Minibinder variants against the head-tail adaptor protein

Target, head-tail adaptor protein (possibly a single domain of it): MQAGKLKDRVTLYGARTGENEPSWPVVGTAWAGFQEPRSVGRAEPSGIRAVDSTFVRMRYRPDVEQGQLIQRGADWYIIESVEPGQSRSELAISARRIIGHAAQYRQKSEVVDVPVLAFLTRENIYVGPMNEPRYQIELFQPQLPYPWGRRGDQITTRGVTYVVDGVVEGSDDGVTLRVMGTV

Starting minibinder: MRLSEAQLEALRAVAAEVDPELASELPELVRDVGEFFEGRTPSGAEVYVFLTEEDEDGELLFLTVRTPDGEYFYFRLNLRTHRVRRLDPDEDD

Folding the sequences together gives this model.
């Protein structure tokens, strides 16, 4: 890991709280140094979380832990591990960048679009008399308007609007989830 | 480990640049610390001290201080030279 400057200002968020209205409480802010993975042809993305880790340095503080989130401008990261750095006065953080395509999320019965990141997959399952494909769309929960994942919600990305059928059972881990949708 | 009076005075002088109350309390709190120390000043600042051998200069003492209002200050003391400096928030170690 390159010893780099701590020149990026970040906001740290805690794990999701709230039973009916989820939130990610602010832990604080910090200066951090980022080492992004190289972009050469590594494993294909398989979800909204980048395959390769981003390494993040920051000065020691006691309130940073696995499962928290880092926001750097428009970029989001999920903390996977926090260890002492090369110097005990620093933290060495391994995190996963939230990736995907720009999308607009519209709750059913609303007229306002909310910008989100979405990672689109296509299941090779054709349903109904028109042989329409079904899609799973992975989403980053902190960007979503609550309530989310309801039948009739819409996701528009790259010129295509998908109508949400519901949340894929078992996909909600408190940070990301998948919805099932059709064109 | 026990810090010398010169080391404690250097720490006090640098801490005074940002918080007179911290400067008055920090030296006594960290006078005799191990390789890792966690404590609290009478005024409520949380203090974390780390001894490390990460520099060509030898052993360094790093301090992380969180004030009661949530501000962070960072100090680096070179145990051989007695140099103390406050680390800027965006500065490398």
């Amino acid at each position: 890991m390159q010893a780099g400057k701590l020149k990026d200002r970040v906001t740290l968020y805690g794990a999701r709280t709230g039973e009916n209205e989820p939130s990610w409480p602010v832990v604080g802010t910090a200066w951090a140094g980022f080492q992004e993975p190289r972009s050469v042809g590594r494993a294909e993305p398989s979800g909204i979380r980048a395959v390769d880790s981003t390494f993040v340095r920051m000065r020691y503080r006691p309130d940073v832990e696995q499962g928290q989130l880092i926001q750097r401008g428009a970029d989001w990261y999920i903390i996977e591990s926090v260890e002492p750095g090369q110097s005990r006065s620093e933290l060495a953080i391994s995190a996963r960048r939230i990736i995907g395509h720009a999308a607009q999320y519209r709750q059913k019965s609303e007229v306002v679009d909310v910008p989100v990141l979405a990672f689109l997959t296509r299941e090779n399952i054709y349903v109904g008399p028109m042989n329409e494909p079904r899609y799973q769309i992975e989403l980053f929960q902190p960007q979503l308007p609550y309530p989310w994942g309801r039948r009739g919600d819409q996701i528009t990305t790259r010129g295509v609007t998908y109508v949400v059928d519901g949340v894929v059972e078992g996909s909600d881990d408190g940070v990301t989830l998948r919805v099932m949708g059709t064109v | 480990m026990r810090l010398s009076e010169a080391q404690l005075e250097a720490l006090r002088a640098v801490a005074a640049e940002v918080d007179p109350e911290l400067a008055s309390e920090l030296p006594e709190l960290v006078r005799d610390v191990g390789e890792f120390f966690e404590g609290r000043t009478p005024s409520g600042a949380e203090v974390y001290v780390f001894l490390t051998e990460e520099d060509e200069d030898g052993e360094l003492l790093f301090l992380t201080v969180r004030t009661p209002d949530g501000e962070y200050f960072y100090f680096r003391l070179n145990l051989r030279t007695h140099r103390v400096r406050r680390l800027d928030p965006d500065e490398d170690d």

All structures and changes in binding were predicted by computation, and none was checked by measurement.

Variant 1. P27A was predicted to have no real effect on binding. Position 27 lay in the binder's second helix, where neither proline nor alanine made a lasting contact with the target. Alanine generally suits a helix better, but no benefit showed here. The starting design remained the parent.

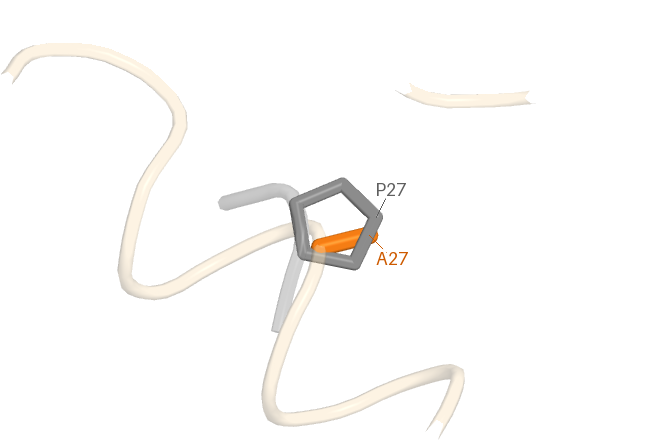
P27A, with no target residue near enough to draw; close-ups show the old side chain in gray, the new one in orange and target residues in blue. Dashes in these pictures mark polar contacts in a single prediction; the discussion ignores those that don't recur across predictions.

Variant 2. E35A/D92E probably made no difference to binding, according to the prediction. Binder loop residue E35 had only grazed target R88, and alanine gave up that contact. In the binder's C-terminal tail, D92 had rested against target K5, whereas the longer glutamate brushed target A3, G4, L6 and R59. The backbone hydrogen bond from binder D88 to target R59 also disappeared, suggesting that the tail could tolerate some rearrangement. The parent was kept.

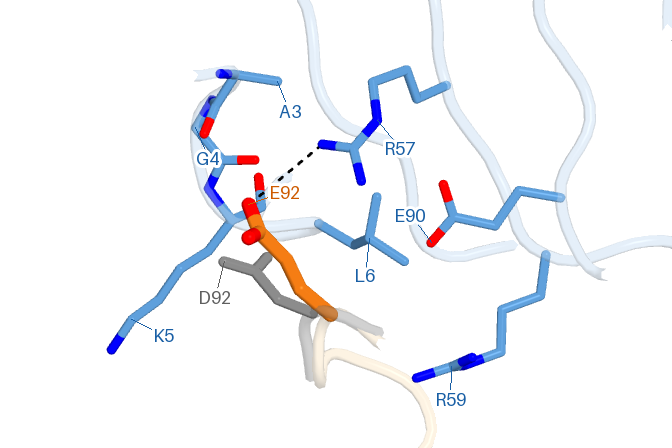
D92E with target A3, G4, K5, L6, R57, R59 and E90.

Variant 3. When T64F/R66K was introduced, the modelled complex was weaker. Both positions lay on the binder's third strand, where T64 had sat against target Y60 and R66 had lightly touched target D63. The variant could not be placed reliably, so its new contacts were unknown. A phenyl ring may have been too large for the space beside Y60, but the two replacements could not be judged separately. Neither was kept.

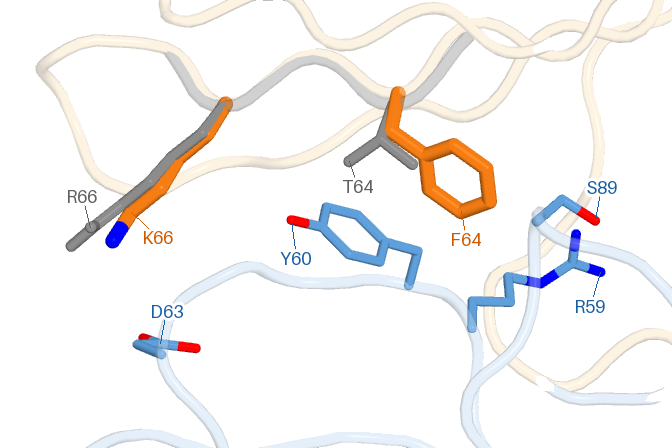
T64F/R66K laid onto the parent's pose, with target R59, Y60, D63 and S89.

Variant 4. L60A improved predicted binding. Neither leucine nor alanine at this position on the binder's third strand was in steady contact with the target. Elsewhere, binder D93 lost its hydrogen bond to target S89 and its contact with target E90. Separating two acidic side chains might have helped, but the contacts did not clearly explain the gain. The L60A design became the parent.

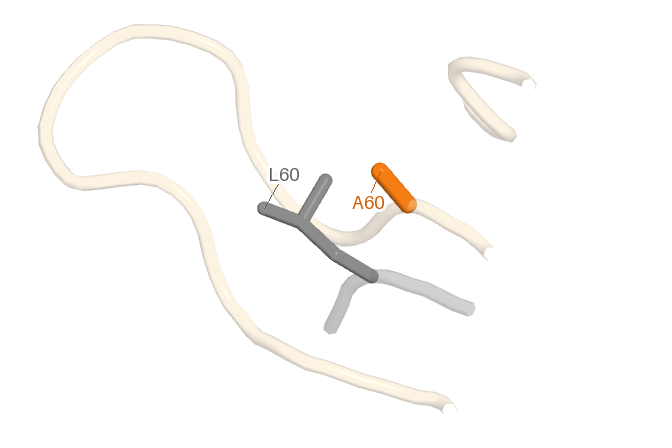
L60A, with no target residue close enough to be shown.

Variant 5. F50R/E56R probably left binding unchanged, as modelled. F50, on the binder's second strand, had nestled against target Y60, R88 and S89. Arginine still lay along Y60 and R88 and added a hydrogen bond to Y60, while loop position 56 stayed clear of the target. Binder E35 gained a salt bridge to target R88 and binder F36 settled against the same residue, but binder D92 came near the like charge of target E90. The long arginine side chain apparently stood in for the ring, with gains and losses perhaps cancelling. The parent stayed.

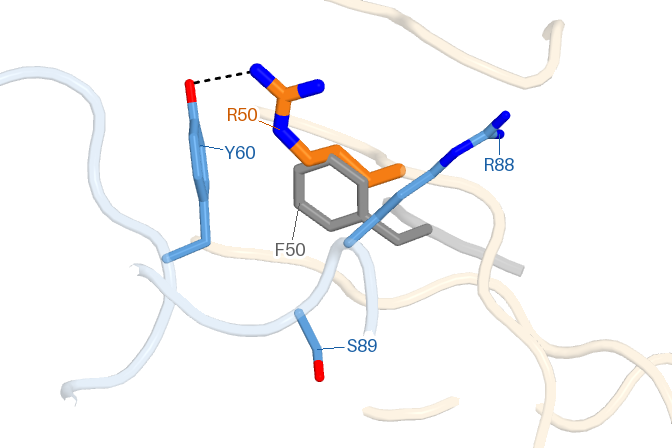
F50R with target Y60, R88 and S89.

Variant 6. With F50G, the computed complex was weaker. Glycine gave up the packing against target Y60, R88 and S89, leaving only faint contact with target S87 and R88, and the binder shifted. Binder F36 gained contact with target R88 and binder E38 formed a salt bridge to it. However, two hydrogen bonds broke, from binder T64 to the backbone of target Y60 and from binder Y72 to target D63. A substantial side chain at position 50 seemed to hold the sheet in place. The replacement was dropped.

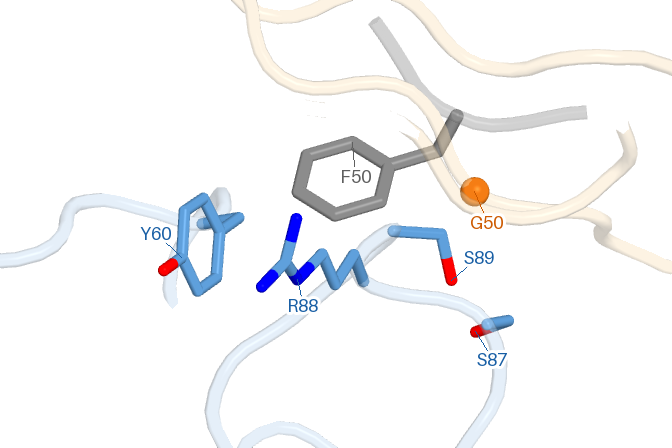
F50G with target Y60, S87, R88 and S89.

Variant 7. Y74W/L87F was predicted to weaken binding greatly. Binder Y74, on the fourth strand, and L87, in the tail, had both leaned on target R59. With both enlarged, no dependable binding arrangement emerged. Crowding around that arginine was a plausible cause, although this pair alone could not show which replacement was responsible. The parent was retained.

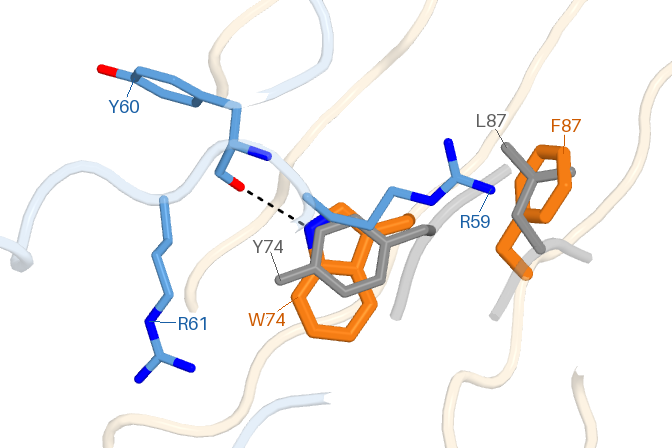
Y74W/L87F with target R59, Y60 and R61.

Variant 8. R66Y probably impaired binding severely, by the prediction. Binder R66 had made only marginal contact with target D63, yet the tyrosine variant had no reliable position on the target. That small contact hardly explained so large a loss. Removing a positive charge near the aspartate, or putting a rigid ring at the edge of the interface, may have contributed. The parent was unchanged.

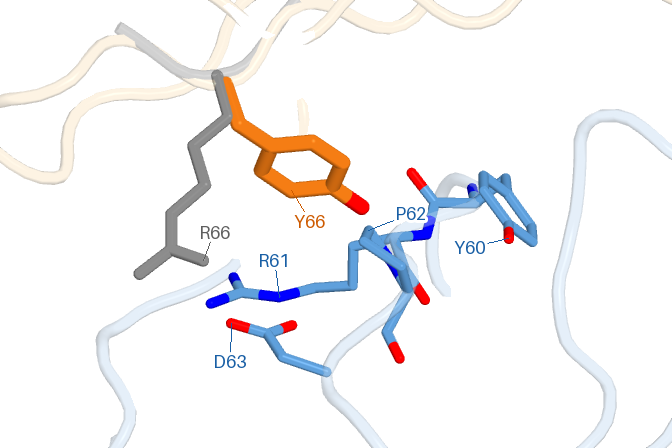
R66Y laid onto the parent's pose, with target Y60, R61, P62 and D63.

Variant 9. When E56S/D88N was introduced, the predicted complex was essentially no different. Binder loop position 56 again had no persistent contact. In the tail, asparagine at position 88 skimmed target R59 just as aspartate had, so the negative charge there appeared dispensable. Neither replacement was carried forward.

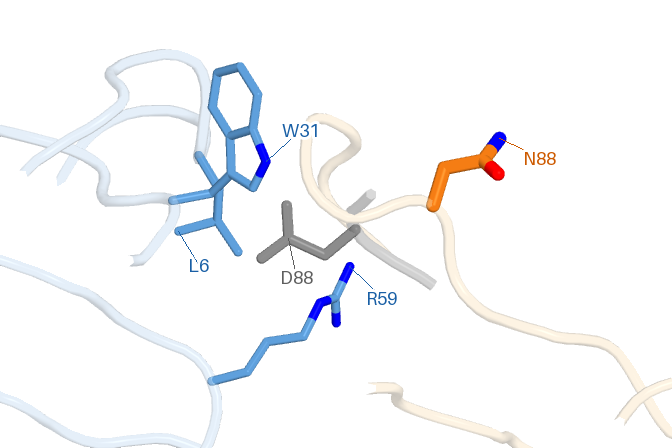
D88N with target L6, W31 and R59.

Variant 10. L87F alone sharply weakened predicted binding. Binder L87 had lain against target R59, and the phenylalanine variant could not be positioned with confidence. This replacement was therefore enough to produce a loss like that of variant 7, leaving the effect of Y74W unknown. The site seemed to accommodate a branched aliphatic side chain better than a broad, flat ring. L87 was kept.

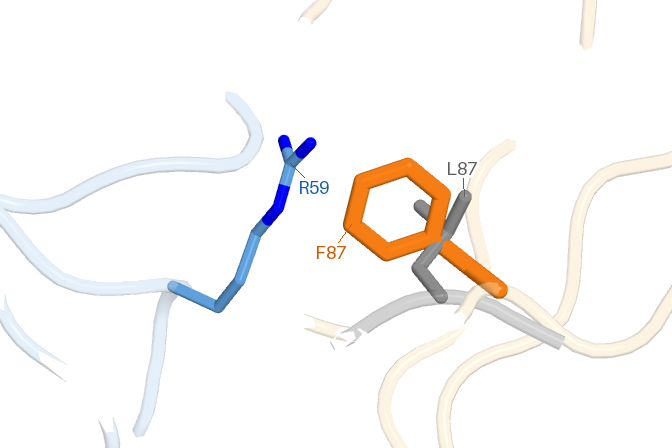
L87F with target R59.

Variant 11. P89Y probably improved binding, according to the model. In the parent's tail, P89 had scarcely reached target W31, whereas tyrosine packed against it. Binder D88 also gained a hydrogen bond to target W31, binder D90 met target K5, and binder F36 met target R88. Fuller coverage of the tryptophan ring and a better seated tail may have accounted for the gain. L60A/P89Y became the parent.

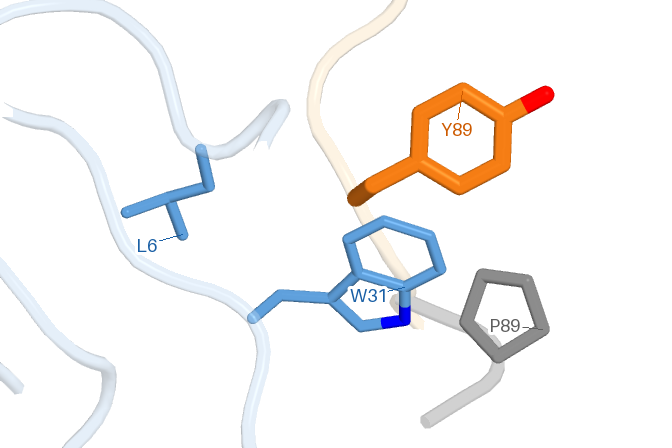
P89Y with target L6 and W31, the earlier binder laid onto the new pose.

Variant 12. With E46M/Y72N, the modelled complex was much weaker. E46, on the binder's second strand, had only brushed target P62. Y72, on the fourth, had stretched across target R61, P62 and D63 and hydrogen-bonded to D63. The variant yielded no trustworthy placement. The much shorter asparagine was the likelier cause, given the contacts at stake, but E46M could not be excluded. Both were discarded.

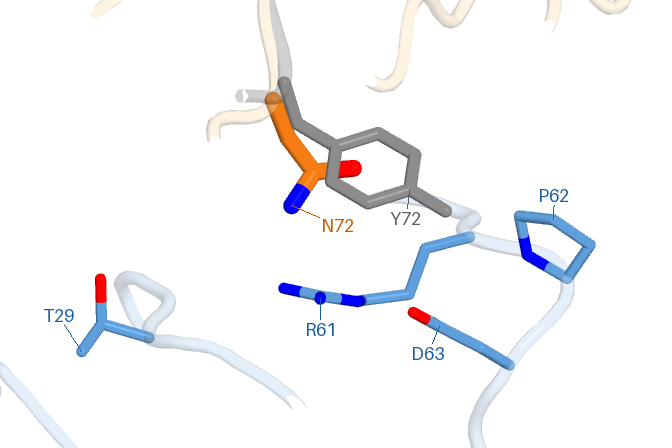
Y72N with target T29, R61, P62 and D63.

Variant 13. Y72M was predicted to weaken binding greatly, and it too left the binder's placement uncertain. Methionine offered hydrophobic bulk, but had neither a flat ring to lay over target R61 and P62 nor a hydroxyl for target D63. Together with variant 12, this suggested that the site needed the shape of tyrosine, its hydrogen bond, or both. The parent stood.

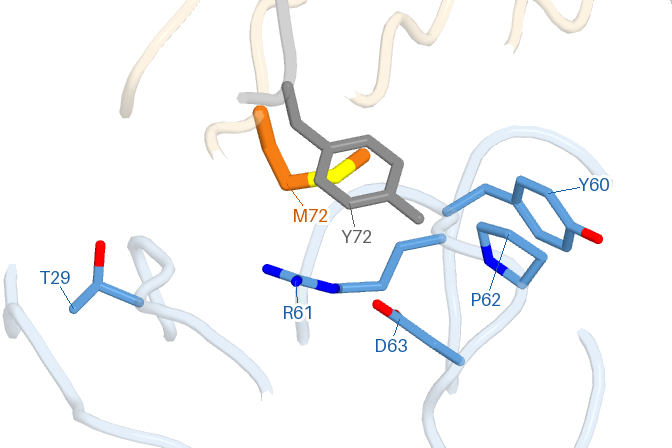
Y72M with target T29, Y60, R61, P62 and D63.

Variant 14. F50W probably impaired binding, as computed. Tryptophan kept the contacts with target Y60 and R88 but not S89. Binder F62 gained contact with target R59, while binder F36 came away from target R88 and binder D88 stopped packing against target W31. Losing S89 was unlikely to be the whole explanation, since the arginine of variant 5 had lost it too. The rigid double ring may have disturbed the fit where a flexible chain could adapt. F50 was retained.

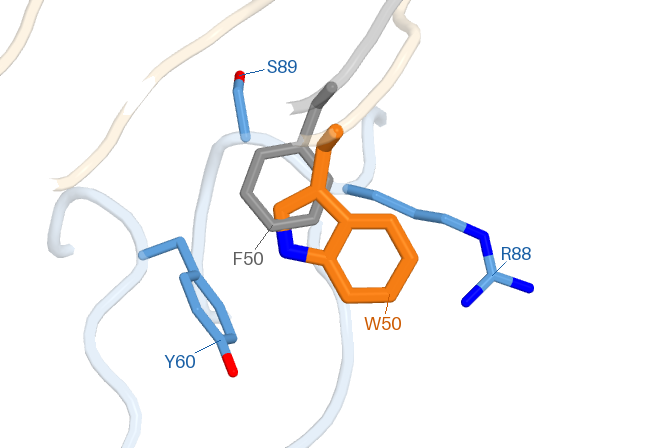
F50W with target Y60, R88 and S89.

Variant 15. When D88G/Y89P was introduced, the predicted complex was tighter. Glycine gave up the packing and hydrogen bond that binder D88 had made with target W31, but kept the backbone hydrogen bond to target R59. The restored P89 now sat against W31, which it had hardly reached before variant 11. Glycine permits backbone angles that aspartate and asparagine adopt less readily, and may have let the tail settle so that proline could cover the ring. This variant became the parent, retaining L60A and D88G.

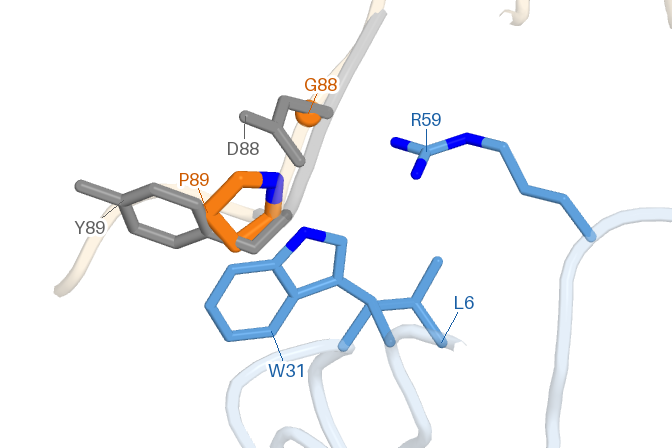
D88G/Y89P with target L6, W31 and R59.

Variant 16. E59P/D93N weakened predicted binding. Position 59 of the binder's third strand had no steady target contact before or after. At the C-terminus, D93 had just grazed target K5, whereas asparagine hydrogen-bonded to target R59 and S89, including the S89 backbone. The binder shifted, bringing its F62 against target R59 but pulling its L87 away. Binder D90 also lost its contact with target K5 and its backbone pairing with target L6. Either proline distorting the strand or asparagine redirecting the tail could have been responsible. The parent was kept.

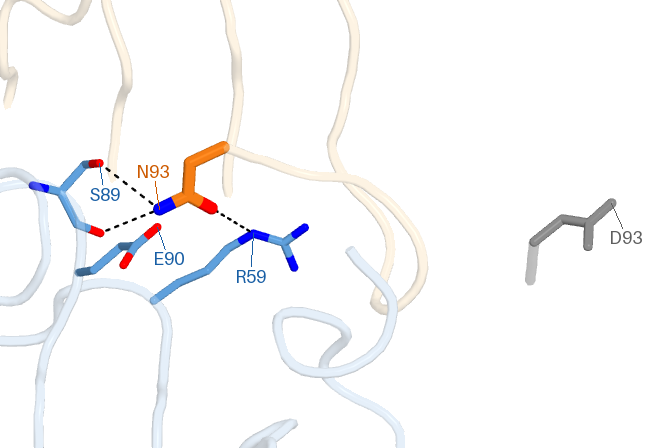
D93N with target R59, S89 and E90, the earlier binder laid onto the new pose.

The best design was variant 15, which differed from the start only by L60A/D88G. It was predicted to bind far better than the start, with a confidently modelled interface.

Final minibinder: MRLSEAQLEALRAVAAEVDPELASELPELVRDVGEFFEGRTPSGAEVYVFLTEEDEDGEALFLTVRTPDGEYFYFRLNLRTHRVRRLGPDEDD

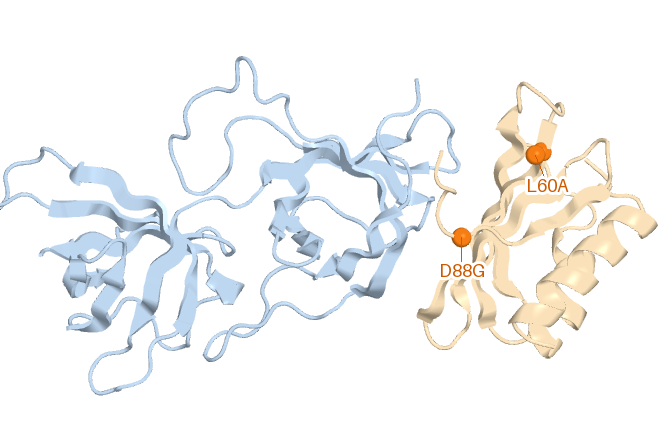
The whole final complex, with the target in pale blue, the binder in pale orange and side chains that differ from the start as orange spheres.

The predictions favored a binder sheet fitted over target R59 to D63 and R88 to S89. Binder Y48, F50 and T64 surrounded target Y60, with T64 hydrogen-bonding to its backbone, while binder F62 met target S89 and binder Y74 met target R59. Position 72 favored tyrosine, spanning target R61 to D63. Position 50 favored a side chain that filled its space without excess rigid bulk: phenylalanine served, as did arginine alongside E56R. Away from the interface, alanine was preferred to leucine at binder position 60, for unclear reasons.

In the tail, the predictions favored L87 against target R59, G88 with its backbone bonded to the same arginine, and P89 against target W31. The acidic residues that followed suited this basic part of the target. Binder D90 formed salt bridges with target R57 and R59 and paired with the backbone of target L6, binder E91 made a backbone hydrogen bond to target K5, and binder D92 formed a salt bridge with target K7. The predictions argued against phenylalanine at binder position 87, tyrosine at 66, glycine or tryptophan at 50, and giving up the tyrosine at 72. They also disfavored T64F/R66K and E59P/D93N, though only as pairs.